Client: My target is an IS110 family transposase from Bacilli, possibly just one domain of it: MLYVGIDVAKNKHDVTVIDNTGKMVLNPITITNRKQGFELLHNTLKQLNQNCLIAMEDTGHYALNLLTFLHQNNYQIYTYNPLLIKEFTKSLSLRKTKTDKKDA

My starting design is a 73-residue minibinder: QRHINLNELFEKNPDKKSEFFEKFKELVKEALEKAKKEDGEDAEELTEEKVIALFMAAIPIVVKDLLEELEAQ

The predicted pose of the binder on its target:
């Protein structure tokens, strides 16, 4: 089972693929927000030859074409509001990556 | 083939949103510790961007676990 995370942007999407242990299966890739980029992603995942679960941001119109393409190719997709990542990064920054003295 | 909207899932199951964040915090903490200890290369490349990328890829792992818990009820 492979787990695919997609960071959605206007002109491109950044893709990360990990296995059950959290190890990256391949170097992160960037695809264009166009059919040729979507086909690159699809062909890459087919070559890995494992079932995939895909999580992607639902940013509305920037995500629409990729989401439609993935649906047409029968991928299992989890969508989430970008605020989910923001809430989590705040939690992580307070504990580890940021010595924020705002409330000290 | 299946499209799962996490916003709707957590709206219907508010306790699972809290569980989701706790499981994510644990996963990241473990990944960070492993990167420091097991990888002789150390984790100096753990930028905010890399942490976010790992979170996005790990979302299905944690959600799958939560969905299995819901079915076991």
């Amino acid at each position: 089972m492979l787990y695919v995370g997609i960071d959605v942007a206007k002109n491109k999407h950044d893709v990360t693929v990990i296995d059950n242990t959290g190890k990256m299966v391949l170097n992160p890739i960037t695809i264009t927000n166009r059919k040729q980029g979507f086909e690159l992603l699809h062909n890459t995942l087919k070559q890995l030859n494992q079932n995939c679960l895909i999580a992607m941001e639902d940013t509305g119109h920037y995500a629409l074409n990729l989401l439609t393409f993935l649906h047409q190719n029968n991928y299992q997709i989890y969508t989430y509001n970008p605020l989910l990542i923001k809430e989590f990064t705040k939690s992580l920054s307070l504990r580890k990556t940021k010595t924020d003295k705002k409330d000290a | 083939q299946r499209h799962i909207n996490l916003n709707e899932l957590f709206e219907k199951n508010p306790d699972k949103k809290s569980e989701f964040f706790e499981k994510f915090k644990e996963l990241v903490k473990e990944a960070l510790e492993k990167a420091k200890k097991e990888d002789g290369e150390d984790a100096e490349e753990l930028t905010e961007e890399k942490v976010i990328a790992l979170f996005m890829a790990a979302i299905p792992i944690v959600v799958k676990d939560l969905l299995e818990e819901l079915e076991a009820q």

How does it sit?

Consultant: Its short N-terminal strand pairs with the target strand running from Ile77 to Thr79. Binder Phe10, Phe20, Phe21 and Phe24 cover a target helix around Leu84 and Phe88. The binder's last helix lies across the target's sheet, with Pro60 among target Tyr3, Leu53, Ala55 and Tyr78. Every structure and binding effect here is a model's estimate, not a measurement.

Client: Do I4L, N7P and K25I reduce the binder's affinity?

Consultant: Yes, predicted affinity falls sharply. Binder Leu4 still touches target Tyr78 but loses the backbone hydrogen bonds to Ile77 and Thr79. Pro7 only grazes target Asn81, and Ile25 gives up a hydrogen bond to target Ser91. Weaker strand pairing is a plausible cause. The start remains the incumbent, the design to beat.

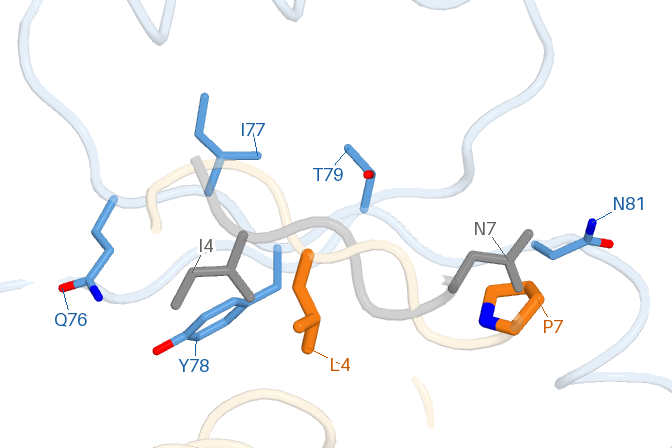
I4L and N7P near target Gln76 to Thr79 and Asn81, with old side chains gray, new ones orange and target residues blue. In every panel, a dashed line is a polar contact in that particular model; some don't hold up in repeat predictions, and the text doesn't count them.

Client: What verdict would you give N7D, F55L and A58S?

Consultant: Favourable; predicted binding goes up, and all three carry forward. Where binder Asn7 simply touched target Asn81, Asp7 hydrogen-bonds to its backbone and also reaches Tyr80. Leu55 keeps the contact with target Phe88, and position 58 stays marginal. Carboxylates accept backbone hydrogen bonds well, which may explain the gain, though Asp7 is not tested alone.

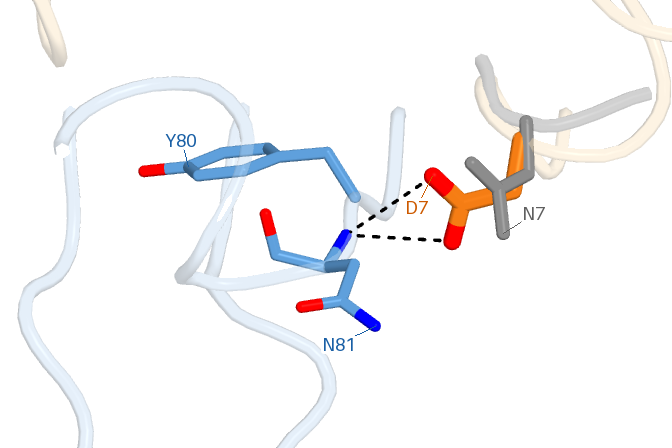
N7D beside target Tyr80 and Asn81.

Client: Is the variant with L6Y and K25M worth synthesizing for tighter binding?

Consultant: No, it is predicted to bind far worse. Binder Leu6 lies against target Tyr78, Thr79 and Tyr80 and bonds to the Thr79 backbone; Tyr6 keeps only Tyr80. Met25 adds a contact with target Ser91, but the binder shifts and binder Ile4 loses a strand hydrogen bond. The ring is probably too bulky here.

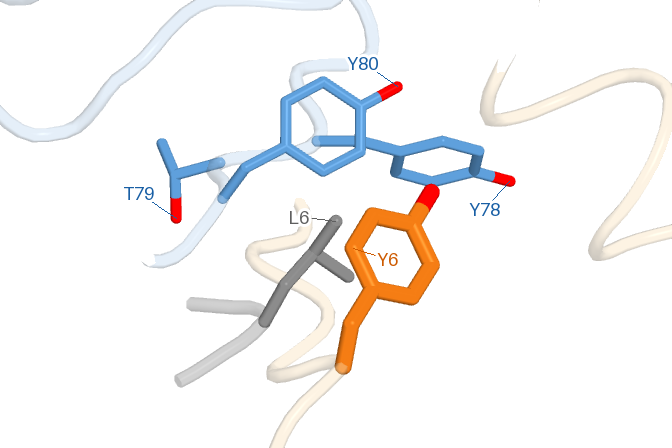
L6Y with target Tyr78, Thr79 and Tyr80.

Client: Do F24T and M56R undermine what the incumbent does well?

Consultant: No, they are predicted to build on it, and both are kept. Binder Met56 merely rests against target Asp7 and Glu57, whereas Arg56 forms salt bridges with both. Thr24 still touches target Phe88. Matching that acidic pair with a positive charge is the likelier source of the gain.

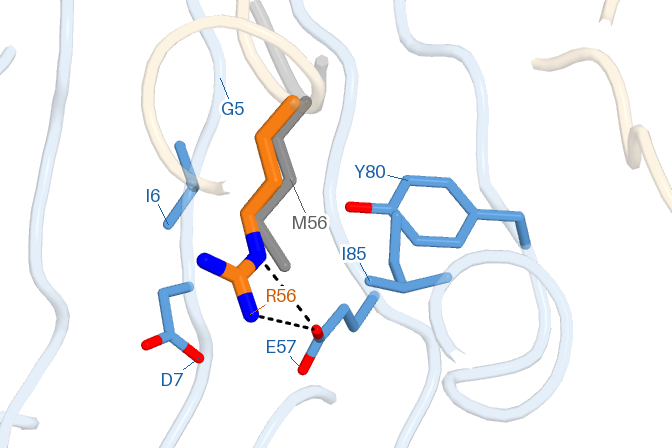
M56R among target residues including Asp7, Glu57 and Tyr80.

Client: Would K17R, K25R and L67W tighten or loosen the grip?

Consultant: Loosen it, the model suggests. Binder Arg17 preserves the salt bridge to target Glu87, and Arg25 the contacts with target Phe88 and Leu92. Trp67, however, loses leucine's contact with target Tyr78, making it the main suspect.

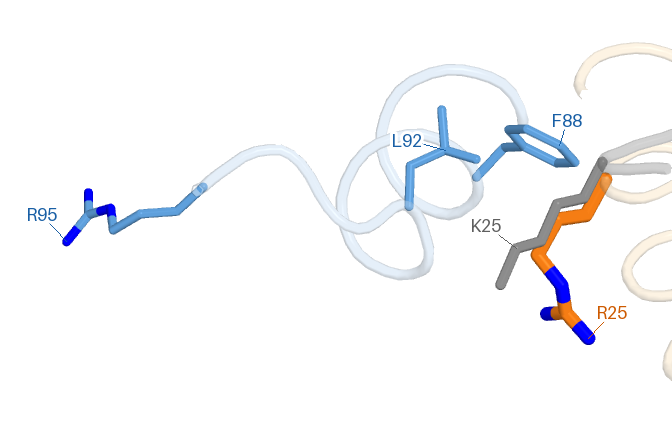
K25R near target Phe88, Leu92 and Arg95.

Client: Is binding worse or better with L6I and K64H?

Consultant: Neither; predicted binding is about the same, so the incumbent stays. Binder Ile6 reproduces leucine's contacts with target Tyr78 to Tyr80, backbone bond included, suggesting a similarly sized aliphatic group suffices. His64 keeps target Leu53 and lets go of Met1.

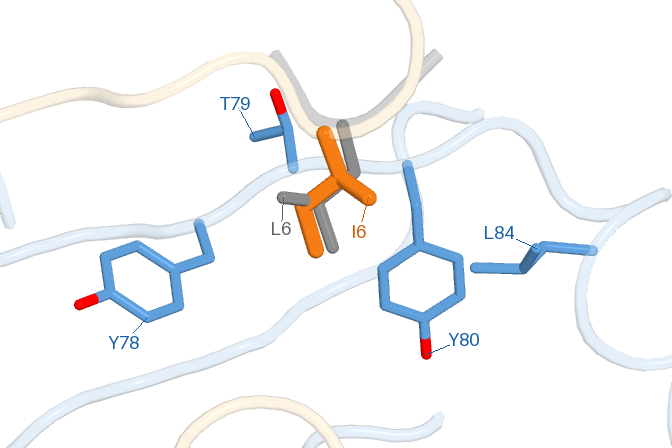
L6I beside target Tyr78, Thr79, Tyr80 and Leu84.

Client: Do F20V, R56K and S58Q reduce affinity?

Consultant: Yes, computed affinity drops steeply. Binder Lys56 retains both salt bridges and Gln58 stays peripheral, while Val20 trades target Leu84 for Phe88. Losing the ring over Leu84 may matter, as may arginine's broader hydrogen-bonding head, but the contacts do not fully explain so large a fall.

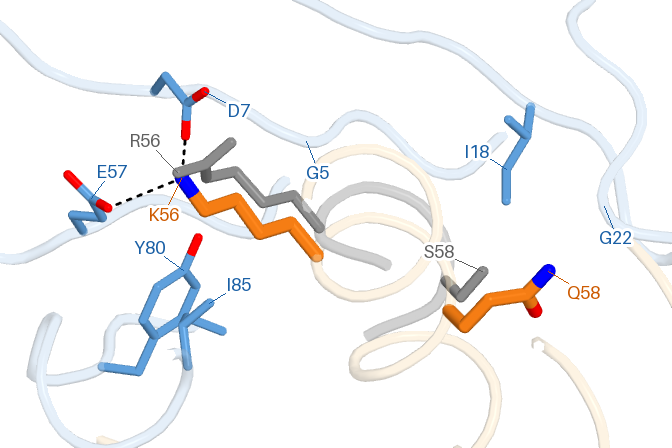
R56K and S58Q with target residues including Asp7, Ile18, Gly22 and Glu57.

Client: What is your verdict on Q1S, R2N and K25R?

Consultant: Favourable; modelled binding rises, and this becomes the incumbent. Binder Asn2 keeps arginine's backbone bond to target Ile77, adds hydrogen bonds to His71 and the Tyr75 backbone, and touches Gln76. Ser1 remains marginal, and Arg25 holds target Leu92 but loses Phe88. The short amide plausibly helps by securing the end of the paired strand.

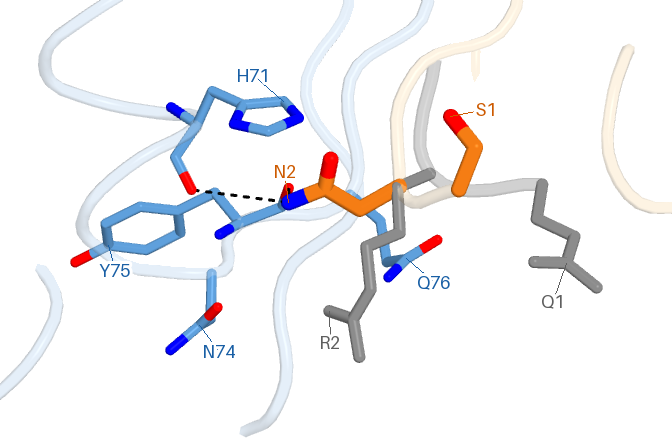
R2N and Q1S near target His71, Asn74, Tyr75 and Gln76.

Client: Is a design with A53G, I61L and L67V worth making?

Consultant: No, it is expected to bind worse. Binder Leu61 keeps target Tyr3 and Asn20 but misses Ile18, and Val67 no longer reaches target Tyr78. Gly53, like alanine, only brushes target Thr16. Thinner hydrophobic contact could be responsible, and glycine may also destabilize the helix.

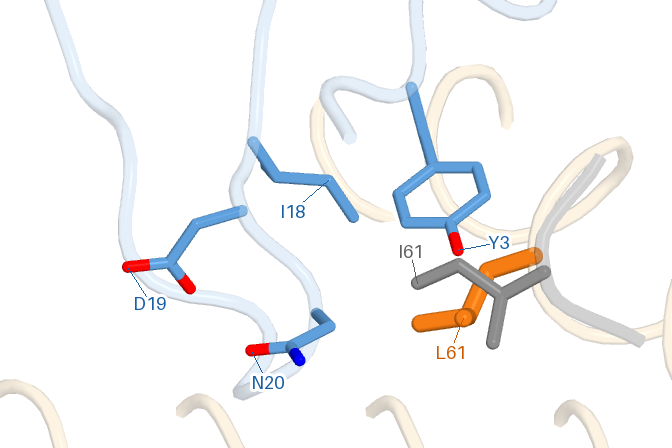
I61L with target Tyr3, Ile18, Asp19 and Asn20.

Client: Do E38D, R56Q and A57L undermine the incumbent?

Consultant: Yes, they weaken predicted binding. The shorter binder Asp38 loses the salt bridge to target Lys23. Gln56 replaces its salt bridges with hydrogen bonds to target Asp7 and Tyr80. Leu57 leaves target Thr16 and Ile18 for Tyr3, and the binder shifts. Lost charge pairing and crowding at position 57 are both plausible causes.

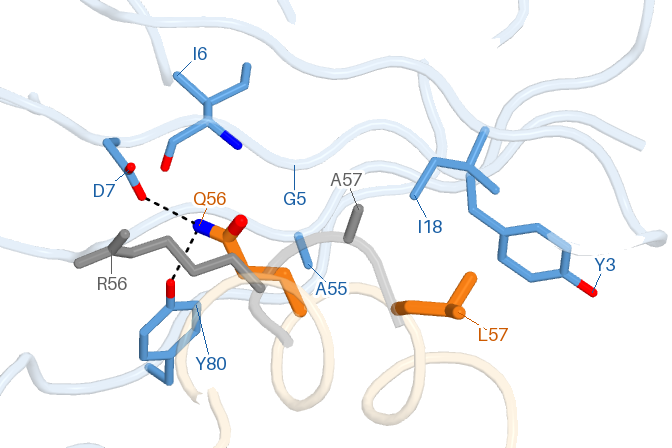
R56Q and A57L among target residues including Tyr3, Asp7, Ile18 and Tyr80.

Client: Would N5L, R25Y and V51W tighten or loosen the grip?

Consultant: Neither, by the prediction, so none is kept. Binder Tyr25 adds target Arg95 to its Leu92 contact, Trp51 newly reaches Leu92, and Leu5 stays marginal. Binder His3 takes over the bond to target His71 from Asn2, which also loses its Tyr75 bond. Extra bulk at this edge seems to bring no net benefit.

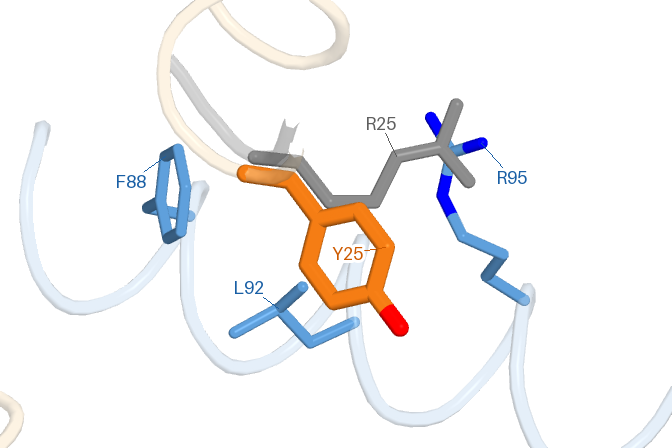
R25Y near target Phe88, Leu92 and Arg95.

Client: Is binding worse or better with F10E and P60N?

Consultant: Much worse, as modelled. Binder Glu10 all but loses phenylalanine's contact with target Leu84. Asn60 gains hydrogen bonds to the target backbone at Val4, Leu53 and Ala55, but loses Tyr78. Both put polar groups on greasy surfaces, and the new bonds probably cannot repay the cost of shedding water.

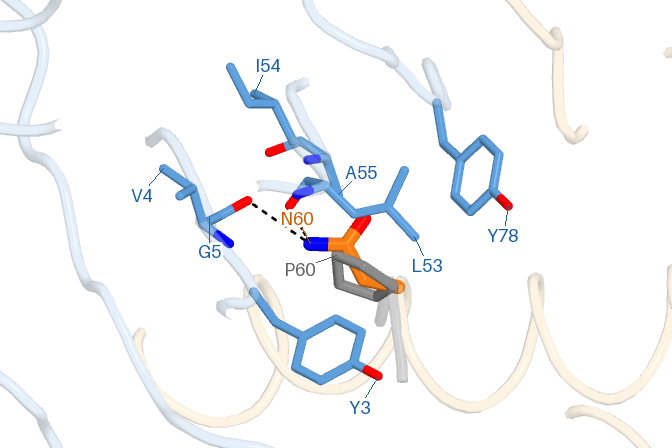
P60N among target residues including Tyr3, Val4, Leu53, Ala55 and Tyr78.

Client: Do L6I and P60A reduce affinity?

Consultant: No, predicted affinity seems steady, and the incumbent stands. Binder Ile6 again mimics leucine. Ala60 keeps target Tyr3 and Leu53 while giving up Ile54, Ala55 and Tyr78. A small nonpolar residue apparently serves here even with fewer contacts.

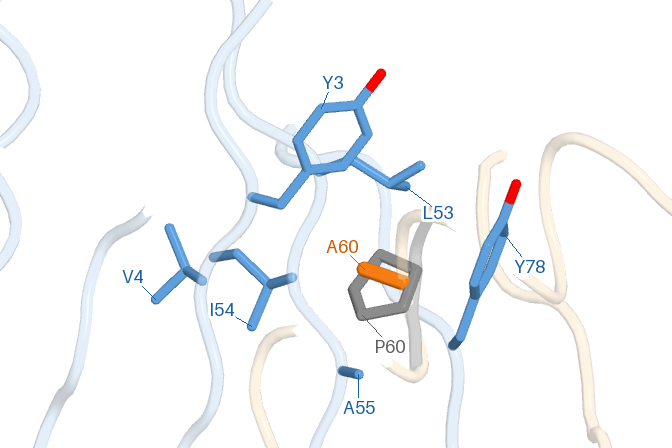
P60A with target Tyr3, Val4, Leu53, Ile54, Ala55 and Tyr78.

Client: What verdict would you give I4Y, P60Y and L67F?

Consultant: Strongly unfavourable; computed binding goes far down. Binder Tyr4 keeps the strand pairing, but Phe67 loses target Tyr78. Tyr60 retains proline's neighbours and adds bonds to the target backbone at Ile54 and Gln76 to Tyr78. I suspect those contacts reflect a large ring forced into a small space.

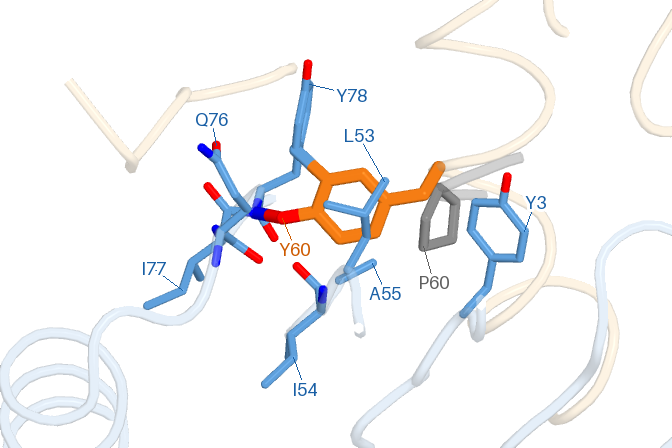
P60Y among target residues including Tyr3, Leu53, Ile54 and Gln76 to Tyr78.

Client: Is the variant with R56I, P60A and I61P worth synthesizing?

Consultant: No, the prediction is weaker binding. Binder Ile56 touches target Gly5, Ile6 and Asp7 but cannot form salt bridges. Pro61 keeps only target Tyr3 and may distort the helix. Ala60 again makes fewer contacts than proline, but was tolerated earlier, so the other two mutations look more responsible.

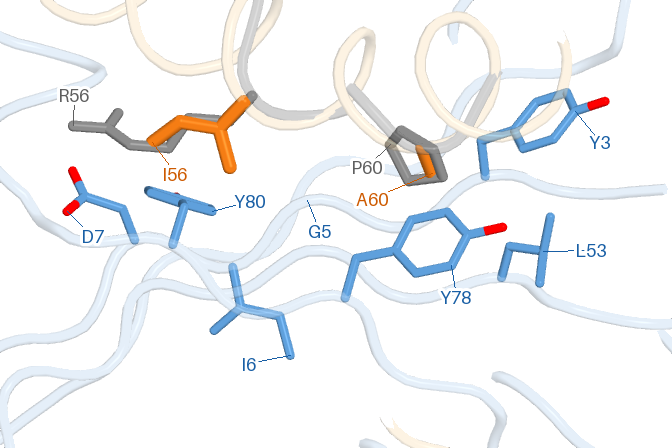
R56I and P60A with target residues including Tyr3, Asp7, Leu53 and Tyr78.

Client: Do H3F and S58W undermine the incumbent's hold?

Consultant: Yes, the modelled hold weakens. Binder Phe3 touches target Leu67 and Ile77 but cannot make histidine's hydrogen bond to Thr79, and neighbouring binder Asn2 loses its bonds to target His71 and Tyr75. Trp58 gains contact with target Ile18 and Gly22, which apparently does not compensate.

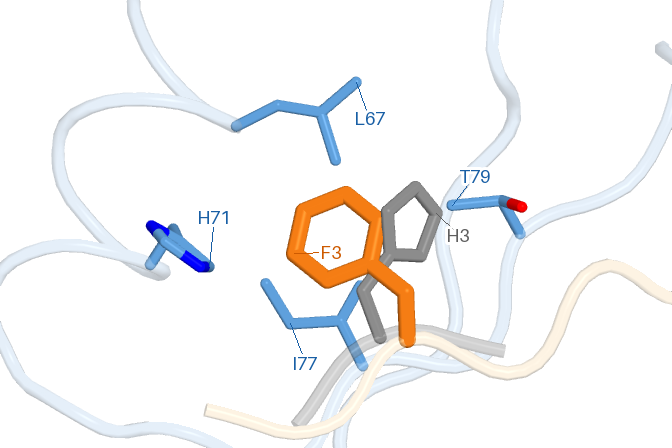
H3F beside target Leu67, His71, Ile77 and Thr79.

Client: Would D7V and F10V tighten or loosen the grip?

Consultant: Loosen it greatly, according to the model. Binder Val7 loses target Tyr80 and the Asn81 backbone bond, and Val10 falls short of target Leu84. Neither keeps a steady contact. Valine offers no side-chain hydrogen bond and little reach, so two neighbouring anchors probably fail together.

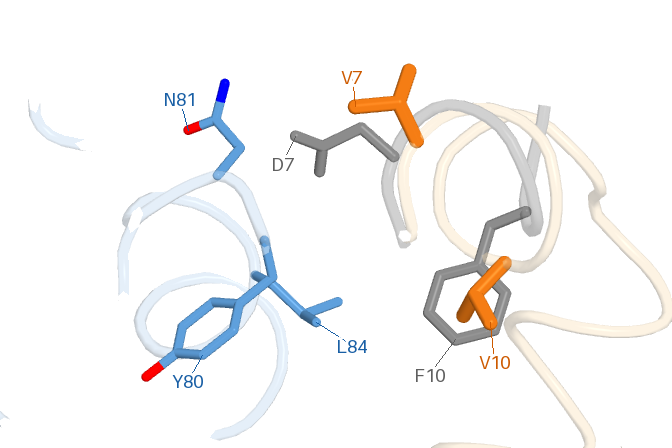
D7V and F10V near target Tyr80, Asn81 and Leu84.

Client: Is binding worse or better with I4S, T24I and L67D?

Consultant: Worse, in the prediction. Binder Ser4 keeps the strand bonds and still touches target Tyr78, and Ile24 stays on target Phe88, but Asp67 only skims Tyr78. Making both positions 4 and 67 polar probably leaves that ring poorly covered.

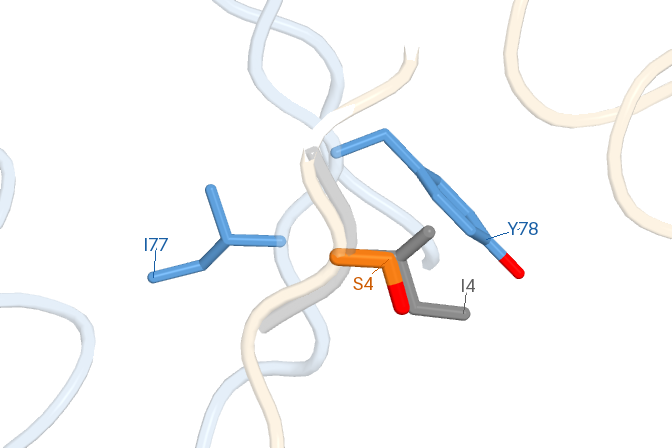
I4S beside target Ile77 and Tyr78.

Client: Which design is best overall?

Consultant: The one carrying Q1S, R2N, N7D, F24T, K25R, F55L, M56R and A58S. It is predicted to bind far better than the start, with a confidently modelled interface: SNHINLDELFEKNPDKKSEFFEKTRELVKEALEKAKKEDGEDAEELTEEKVIALLRASIPIVVKDLLEELEAQ

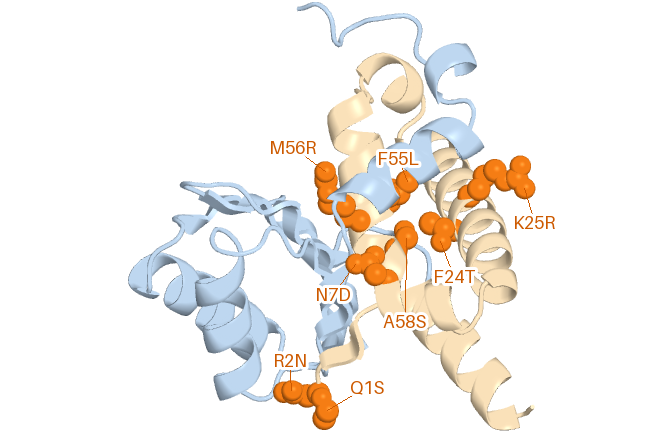
The final complex, with the target pale blue, the binder pale orange and side chains that differ from the start as orange spheres.

Client: So what does this target want from a binder?

Consultant: The predictions favour a strand paired with target Ile77 to Thr79, supported by hydrogen bonds from binder Asn2, His3 and Asp7 and a leucine or isoleucine at position 6. They favour binder Phe10 and Phe20 over target Leu84, Arg56 against target Asp7 and Glu57, and Glu38 reaching target Lys23. On the target's sheet, they prefer a small nonpolar binder residue at position 60, Ile61 beside it, and Ile4 and Leu67 covering target Tyr78.

They disfavour large rings at binder positions 6 and 60, polar groups on the greasy patches, loss of the charge at position 56, and every replacement tried for binder Leu67. Because the mutations come in groups, these single-position preferences remain inferences.